# Side-chain replacements in an antibody Fv against phosphoribosyl-ATP pyrophosphatase

The target was phosphoribosyl-ATP pyrophosphatase from Saccharolobus islandicus, an enzyme of histidine biosynthesis.

Target sequence: MSNEIVDKLYKVILDRIEKRPTGSYTAEIVNKGKAYVARKVGEESVETIVASLAENKERFISEVADLIYHLLVLMALEGVTPDDIYRELERRRK

Starting Fv sequences: VH: EVQLVQSGAEVKKPGASVKVSCKASGYTSTAIATHWVRQAPGQGLEWIGYIYPVTGITTYRRKFQGRVTMTADTSTSTVYMELSSLRSEDTAVYYCARPPRYWSTVSYWGQGTLVTVSS VL: DVQVTQSPSSLSASVGDRVTITCRSSQSIDPDAFGRSLSWYLHKPGKAPQLLIYETSNRASGVPDRFSGSGSGTDFTLTISSLQPEDFATYYCQQQDDLLLTFGQGTKVEIK

Backbone model:
């Protein structure tokens, strides 16, 4: 997975949080609040499990992407960047 | 797999209102917007707006602002579109439609609801 | 507001003809944008619209190989390489900007 695409997505998420444009899904869920976004992360985690155990590879990829996206939104609301996560994982390599 | 089932055809007089329902069945999420699109006889497809069911937040095409109201009942996976102050030009087939995911192309369509406005 | 214009508004063609429909959007489809896309639909009287092409060039499930889409930026094309009797219908391009949809005015493909 390229860090480039995740970083680009995170920048889009930050822009939508700042501008809150009409017709933006990201803006809609952020407007609903952090607790709602956190619940979406939980829901997508369950959907990922279901896709793994009972569906197919294409559905699994889709649900993992949905989970990553919603996790990035929650991270943005916490002031946490993808780079913070990369550094923590790198720290654990030792 | 999502199926969208709409309420039946309606005949209305000018000045009345109509409320069309759209029930989703199968695997579905209330976090996905439901759109409404219509086609009048001899005309193209016309986007009316959307509702985001979980929040109730709506956006309407400017042409319809003030005459359209969209609502949702998440407990029954049903969305509604009400169009008021009907005119003969509002005679059309009304479709509900939704994507499988956010940022995905709209691909699930209801069967359509014919609304006829006549004197 | 985004405007989407199709050309031609109608055409007459014979079975076996190559048909090309163009679509121009007032808003560019940036390849780095998330949630912005151009799609093509087929619509026959009495039926719901049917997705043919999504994200410029991807055929939807069950759509025959004779349908192809191309384009970038503001200019897009639907091509039917060899028109079949079942292809006489109205075709719409549709620009999507996240939750906001804009349809072209349609192109009616009629039998000559």
């Amino acid at each position: 997975m390229s860090n480039e695409i995740v970083d680009k997505l995170y920048k889009v998420i930050l822009d939508r949080i700042e501008k809150r444009p009409t017709g933006s899904y990201t803006a809609e869920i952020v407007n609903k609040g952090k607790a709602y976004v956190a619940r979406k992360v939980g829901e997508e985690s369950v959907e990922t499990i279901v896709a793994s155990l009972a569906e197919n590879k294409e559905r699994f990829i889709s649900e993992v992407a949905d989970l990553i996206y919603h996790l990035l939104v929650l991270m943005a609301l916490e002031g946490v960047t993808p780079d913070d996560i990369y550094r923590e994982l790198e720290r654990r390599r030792k | 797999e999502v199926q969208l089932v709409q309420s039946g055809a309606e005949v209305k007089k000018p000045g009345a209102s109509v409320k069309v329902s759209c029930k989703a069945s199968g695997y579905t999420s209330t976090a996905i917007a439901t759109h409404w699109v219509r086609q009048a006889p001899g005309q193209g497809l016309e986007w009316i707006g959307y509702i985001y069911p979980v929040t109730g937040i709506t956006t309407y095409r400017r042409k319809f602002q003030g005459r359209v109201t969209m609502t949702a009942d998440t407990s029954t996976s049903t969305v509604y579109m009400e169009l008021s102050s009907l005119r003969s030009e509002d005679t059309a087939v009304y479709y509900c439609a939704r994507p499988p995911r956010y940022w995905s192309t709209v691909s699930y369509w209801g069967q359509g609801t014919l609304v006829t406005v006549s004197s | 507001d985004v405007q989407v214009t199709q050309s031609p508004s109608s055409l007459s063609a014979s079975v076996g003809d190559r048909v090309t429909i163009t679509c121009r959007s007032s808003q560019s489809i940036d390849p780095d944008a998330f949630g912005r896309s151009l799609s093509w639909y087929l619509h026959k009287p009495g039926k719901a619209p049917q997705l043919l092409i999504y994200e410029t060039s991807n055929r939807a499930s069950g759509v025959p190989d004779r349908f192809s889409g191309s384009g970038s930026g503001t200019d897009f094309t639907l091509t039917i390489s060899s028109l079949q009797p079942e292809d006489f219908a109205t075709y719409y391009c549709q620009q999507q900007d996240d939750l906001l949809l804009t349809f072209g005015q349609g192109t009616k493909v009629e039998i000559k």

The site was mostly helical, with a loop at Thr22, Gly23 and Ser24. It combined nonpolar and aromatic residues, including Leu9, Tyr25 and Tyr69, with charged ones such as Lys8, Glu28 and Asp66.

HC and LC mark the antibody's heavy and light chains, each numbered sequentially, and residues without a chain label belong to the target. All structures were computed, and each effect comes from a prediction model's score for the interface rather than from a measurement. Each mutant was built on the baseline, the best design up to that point, and compared with it.

## HC Tyr27Trp and LC Asp98Gln

HC Tyr27, in CDR-H1, hydrogen-bonded to Glu47. LC Asp98, in CDR-L3, lay against Gly23 and Ser24 and hydrogen-bonded to the Tyr25 backbone. The double mutant was inferior by the score and was dropped. It could not be placed reliably on the target, so the loss could not be traced to either replacement.

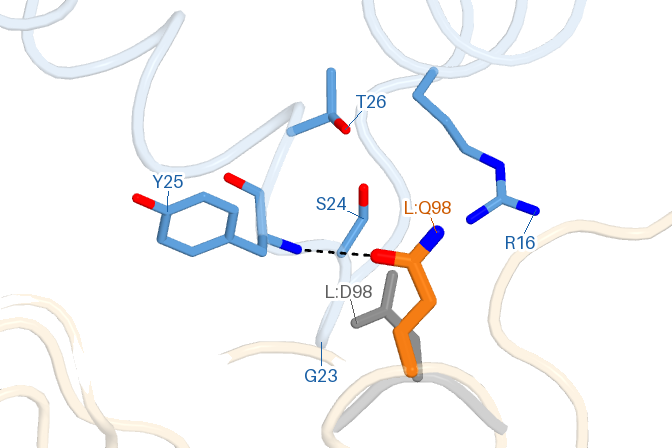
LC Asp98Gln near Gly23, Ser24 and Tyr25, with the old side chain gray, the new one orange and target residues blue. These views use one predicted model apiece and draw its polar contacts as dashes; the text follows the consensus of the predictions, so the two can differ.

## HC Ile57Ala

HC Ile57, in CDR-H2, rested against Glu28. Alanine was predicted to strengthen binding, and this mutant became the baseline. HC Ala57 only grazed Glu28, so removing nonpolar bulk beside the carboxylate may have left more room for polar partners.

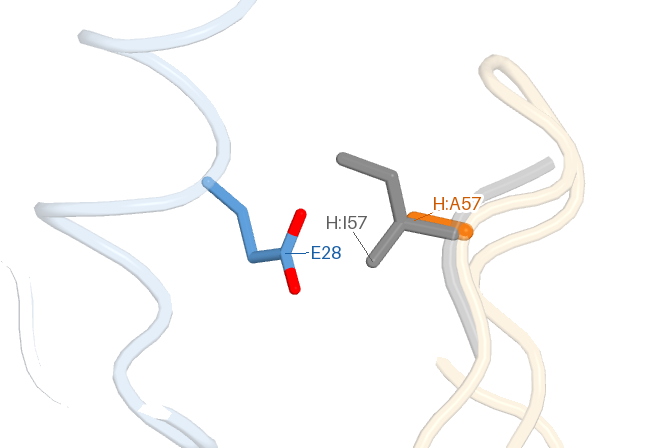
HC Ile57Ala beside Glu28 of the target.

## HC Arg101Lys

HC Arg101, in CDR-H3, formed a salt bridge with Asp66 but sat near the like charge of Arg59. Lysine was predicted to be harmless but no improvement, and the baseline stood. It kept both charge relationships and added a hydrogen bond to Ser62, while some packing elsewhere was lost. The conserved charge probably explained the similar result.

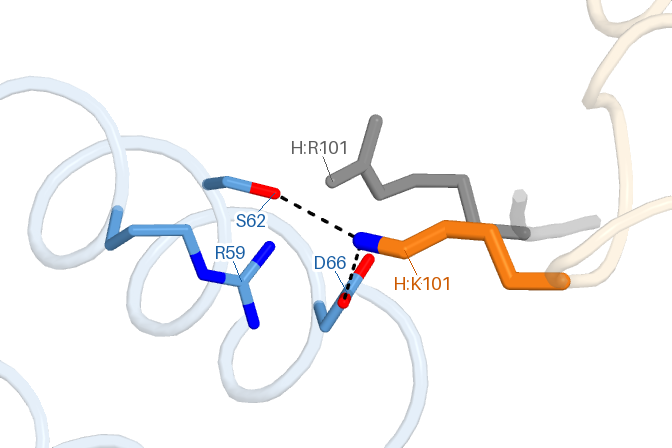
HC Arg101Lys with Arg59, Ser62 and Asp66.

## HC Tyr52Thr, HC Tyr102Leu and LC Asp98Tyr

HC Tyr52, in CDR-H2, touched Tyr25 and Glu28 and hydrogen-bonded to Tyr36. HC Tyr102, in CDR-H3, lay among Tyr25, Tyr69, His70 and its hydrogen-bond partner Asp66. LC Asp98 held the target loop and the Tyr25 backbone.

The mutant was expected to be a far weaker binder and was discarded. No dependable pose emerged to explain why. Both mutants that replaced LC Asp98 fared poorly, hinting that its backbone hydrogen bond mattered, although neither isolated it.

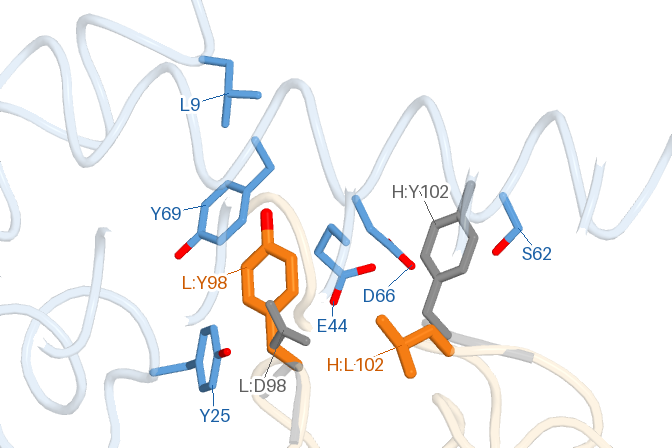
HC Tyr102Leu and LC Asp98Tyr with Tyr25, Asp66 and Tyr69, the old binder overlaid on the new pose.

## HC Trp103Phe

HC Trp103, in CDR-H3, covered Leu9 and Tyr69. Phenylalanine was expected to reduce affinity greatly, so the baseline was unchanged. The mutant's placement was uncertain. With these neighbours, the smaller ring may have filled the nonpolar patch poorly.

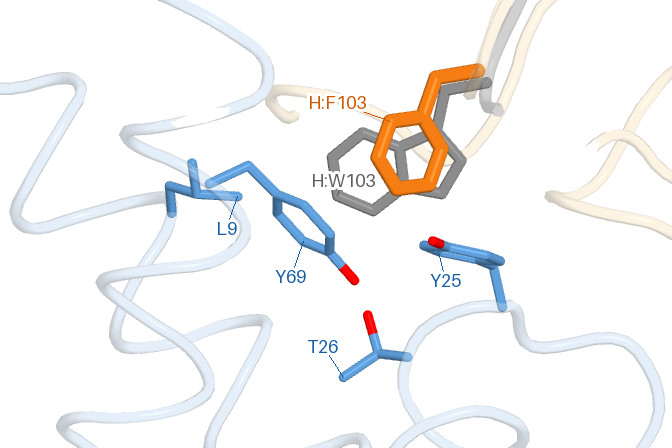
HC Trp103Phe near Leu9, Tyr25 and Tyr69.

## HC Tyr50Asn

HC Tyr50, in CDR-H2, lay over Gly23 and hydrogen-bonded to Glu28. Asparagine was predicted to be very harmful and was rejected. The model gave no trustworthy pose, but a short amide plausibly could not both cover the glycine and reach the glutamate.

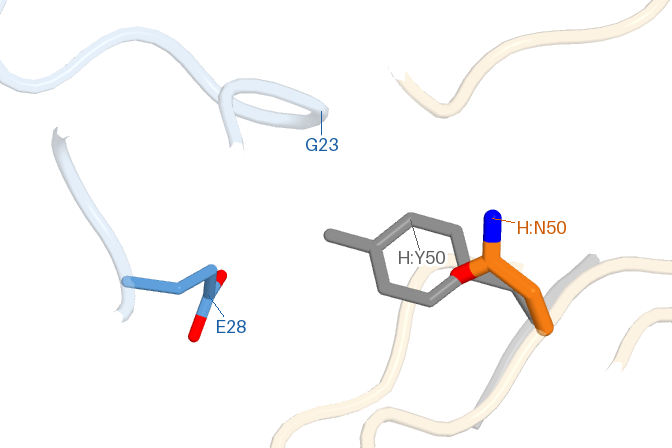
HC Tyr50Asn with Gly23 and Glu28.

## HC Val54Asp, HC Tyr102Leu and LC Ala33Ser

HC Val54, in CDR-H2, touched Tyr36, and HC Tyr102 still met Tyr25, Asp66, Tyr69 and His70. LC Ala33, in CDR-L1, had no consistent target contact. The combination was superior by the score, and all three replacements were carried forward.

HC Asp54 hydrogen-bonded to Tyr36, though near the like charge of Glu43. HC Leu102 kept only the packing with Tyr25 and Tyr69, and LC Ser33 still lacked a steady partner. Elsewhere, HC Tyr50 took over from HC Tyr52 in packing against Glu28, HC Thr55 met Tyr36, and HC Arg101 lost its salt bridge. The new hydrogen bond and repacking may have outweighed the losses, but no single replacement could be credited.

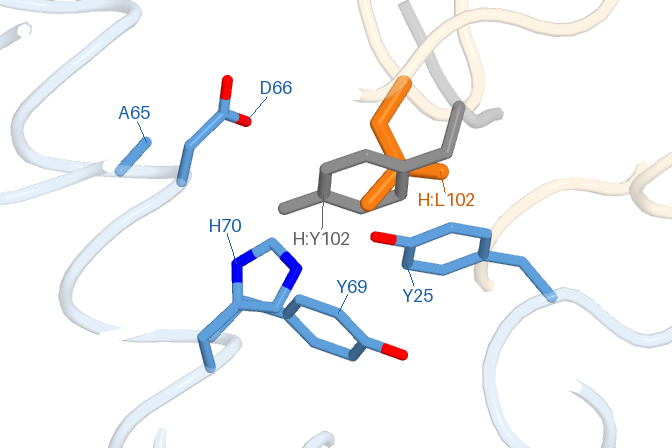
HC Tyr102Leu among Tyr25, Asp66, Tyr69 and His70.

## HC Leu102Ile, HC Trp103Phe and LC Leu99Tyr

HC Leu102 touched Tyr25 and Tyr69, while HC Trp103 touched Leu9 and Tyr69. LC Leu99, in CDR-L3, rested on Gly23 and Tyr25 and shared a backbone hydrogen bond with Gly23. Together the replacements were predicted to weaken binding sharply, and the baseline stood.

Both new HC side chains kept the same partners, and LC Tyr99 kept the backbone bond but lost the packing. HC Tyr50 let go of Glu28, although HC Tyr27 gained Arg59 and Glu63. A poorer fit around the target loop and Glu28 was a possible cause, though the replacements' effects could not be separated.

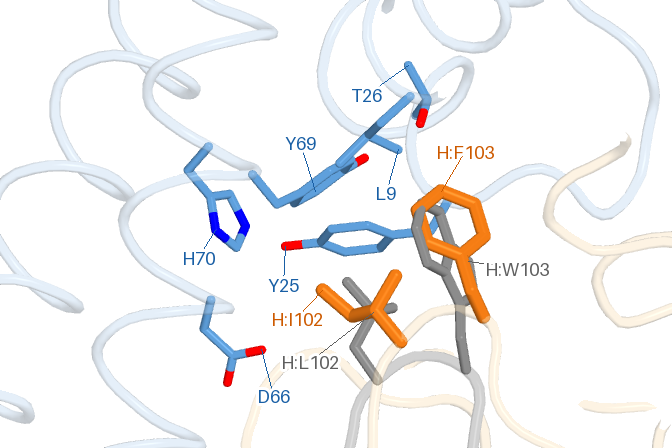
HC Leu102Ile and HC Trp103Phe near Leu9, Tyr25 and Tyr69.

## HC Tyr52Thr and HC Trp103Phe

In this baseline, HC Tyr52 touched Tyr25 and hydrogen-bonded to Lys40, and HC Trp103 still covered Leu9 and Tyr69. The pair was expected to enhance affinity and entered the baseline.

HC Thr52 stayed against Tyr25 and hydrogen-bonded to Glu28, while HC Phe103 kept Tyr69 but lost Leu9. HC Tyr27 engaged Arg59, and HC Ala31 reached Tyr25, suggesting that smaller side chains let CDR-H1 settle closer. Both replacements had appeared in far inferior mutants, HC Trp103Phe even on its own, so their value apparently depended on the surrounding residues.

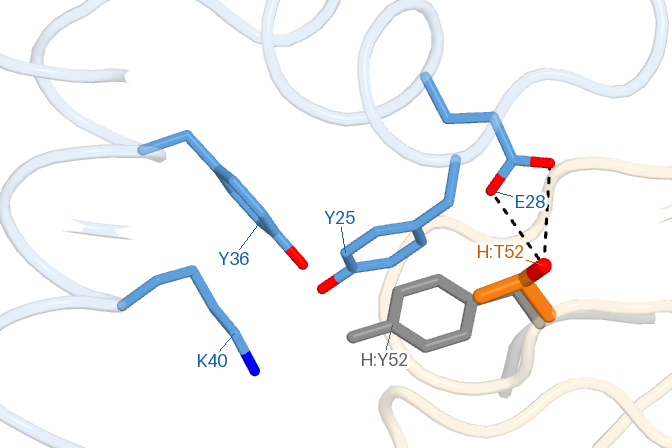
HC Tyr52Thr with Tyr25, Glu28, Tyr36 and Lys40.

## HC Ala31Lys

HC Ala31, in CDR-H1, touched only Tyr25. Lysine was predicted to be slightly helpful and was retained. It kept that contact and formed salt bridges with Glu44, Glu63 and Asp66. A positive charge suited this acidic cluster, but the cost of stripping water from charged groups may have limited the gain.

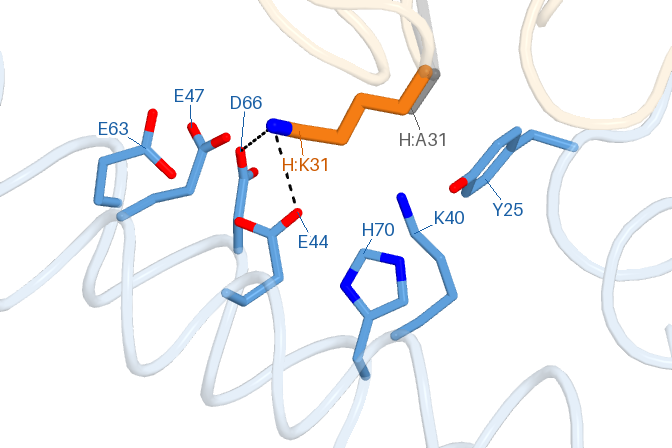
HC Ala31Lys among Tyr25, Glu44, Glu63 and Asp66.

## HC Asp54Glu

HC Asp54 hydrogen-bonded to Tyr36 and now formed a salt bridge with Lys40, while remaining near Glu43. Glutamate was about equal by the score, so aspartate stayed. The longer side chain kept a Tyr36 bond, the Lys40 bridge and the nearby like charge, which probably left the balance unchanged.

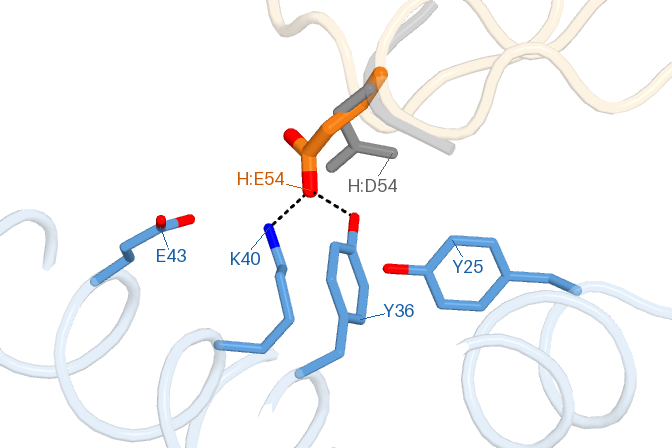
HC Asp54Glu beside Tyr36, Lys40 and Glu43.

## HC Phe103Leu and LC Asp97Phe

HC Phe103 now lay against both Tyr25 and Tyr69, whereas LC Asp97, in CDR-L3, merely brushed Gly23. The mutant was expected to be a slightly weaker binder and was set aside. HC Leu103 kept only Tyr69, and LC Phe97 found no lasting contact. Reduced aromatic packing may have contributed, but polar contacts also shifted elsewhere, and neither replacement was tested alone.

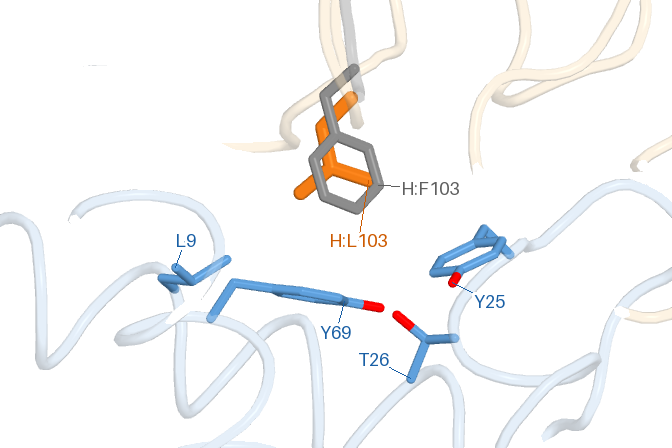
HC Phe103Leu near Leu9, Tyr25 and Tyr69.

## HC Thr59Ser

HC Thr59, in CDR-H2, rested on Thr22. Serine was predicted to leave binding essentially unchanged and was not adopted. Lacking the methyl group, it hardly reached Thr22, which suggested that this contact contributed little.

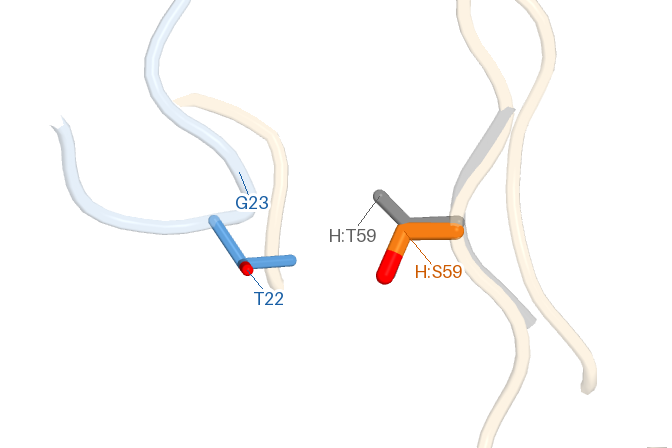
HC Thr59Ser with Thr22 and Gly23.

## HC Thr55Trp

HC Thr55, in CDR-H2, touched Glu28 and Tyr36 and hydrogen-bonded to Glu28. Tryptophan was predicted to weaken binding, so threonine remained.

The indole kept those partners and also reached Tyr25, Ile29, Lys32 and Lys40. However, HC Thr52 lost Tyr25, and HC Asp54 lost its backbone hydrogen bond to Tyr36, so the large ring may have displaced its neighbours. HC Lys31 lost Glu63 too, but that also happened in neutral mutants and was unlikely to be the whole explanation.

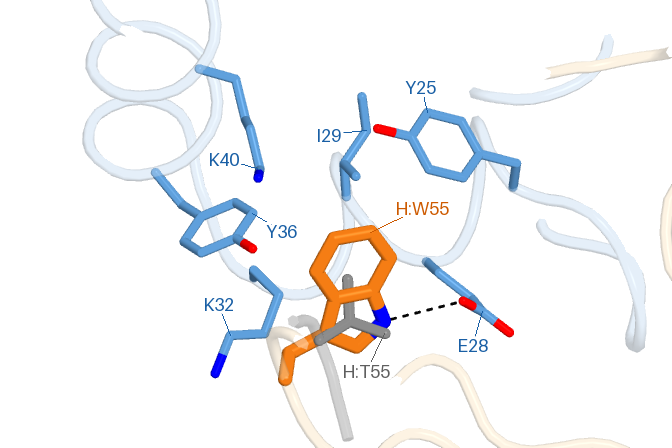
HC Thr55Trp among Tyr25, Glu28, Ile29, Lys32, Tyr36 and Lys40.

## LC Asp32Ser

LC Asp32, in CDR-L1, lay against Lys8 and formed a salt bridge with it. Serine was predicted to be harmless, with no gain, and the baseline was kept. LC Ser32 had no stable target contact, and LC Phe34 lost Val12. The salt bridge may have been worth little because water competed for both charges.

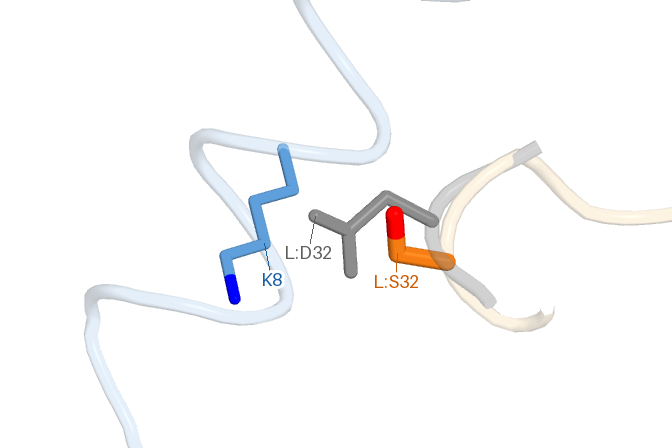
LC Asp32Ser beside Lys8 of the target.

## The best design

The best design carried HC Ala31Lys, HC Tyr52Thr, HC Val54Asp, HC Ile57Ala, HC Tyr102Leu, HC Trp103Phe and LC Ala33Ser. It was expected to be a far stronger binder than the starting Fv, and its interface was modelled with confidence.

Its sequences: VH: EVQLVQSGAEVKKPGASVKVSCKASGYTSTKIATHWVRQAPGQGLEWIGYITPDTGATTYRRKFQGRVTMTADTSTSTVYMELSSLRSEDTAVYYCARPPRLFSTVSYWGQGTLVTVSS VL: DVQVTQSPSSLSASVGDRVTITCRSSQSIDPDSFGRSLSWYLHKPGKAPQLLIYETSNRASGVPDRFSGSGSGTDFTLTISSLQPEDFATYYCQQQDDLLLTFGQGTKVEIK

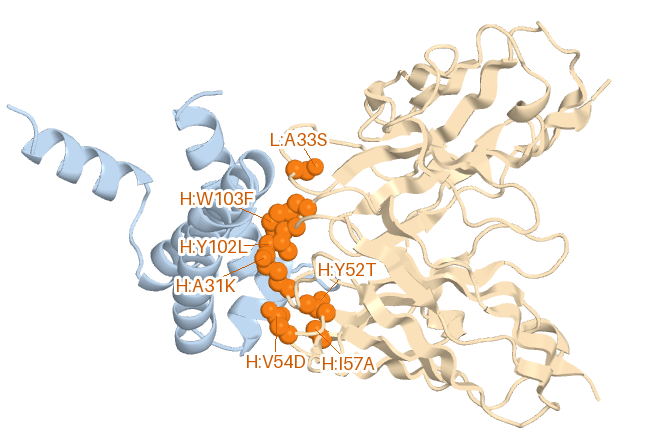
The whole final complex, with the target pale blue, the binder pale orange and side chains that differ from the start as orange spheres.

## What this target wants from a binder

The predictions favored nonpolar packing around Tyr25 and Tyr69, supplied by HC Leu102 and an aromatic ring at HC 103 whose preferred size depended on context. At the Gly23 loop they favored HC Tyr50, which also bonded to Glu28, and, less conclusively, LC Asp98 and LC Leu99. LC Leu100 on that loop and LC Phe34 over Ile5, Lys8, Leu9 and Val12 also belonged to the interface but were never varied.

Near Glu28, the predictions favored small side chains: alanine at HC 57 and hydrogen-bonding threonines at HC 52 and HC 55. Either acidic residue at HC 54 suited Tyr36 and Lys40, and lysine at HC 31 added a slight benefit at the acidic cluster. HC 59 and LC 32 tolerated serine.

The predictions argued against trading HC Tyr50 for a short amide, crowding HC 55 with tryptophan, or shrinking HC Trp103 without accompanying changes. Extra contacts alone did not ensure stronger predicted binding.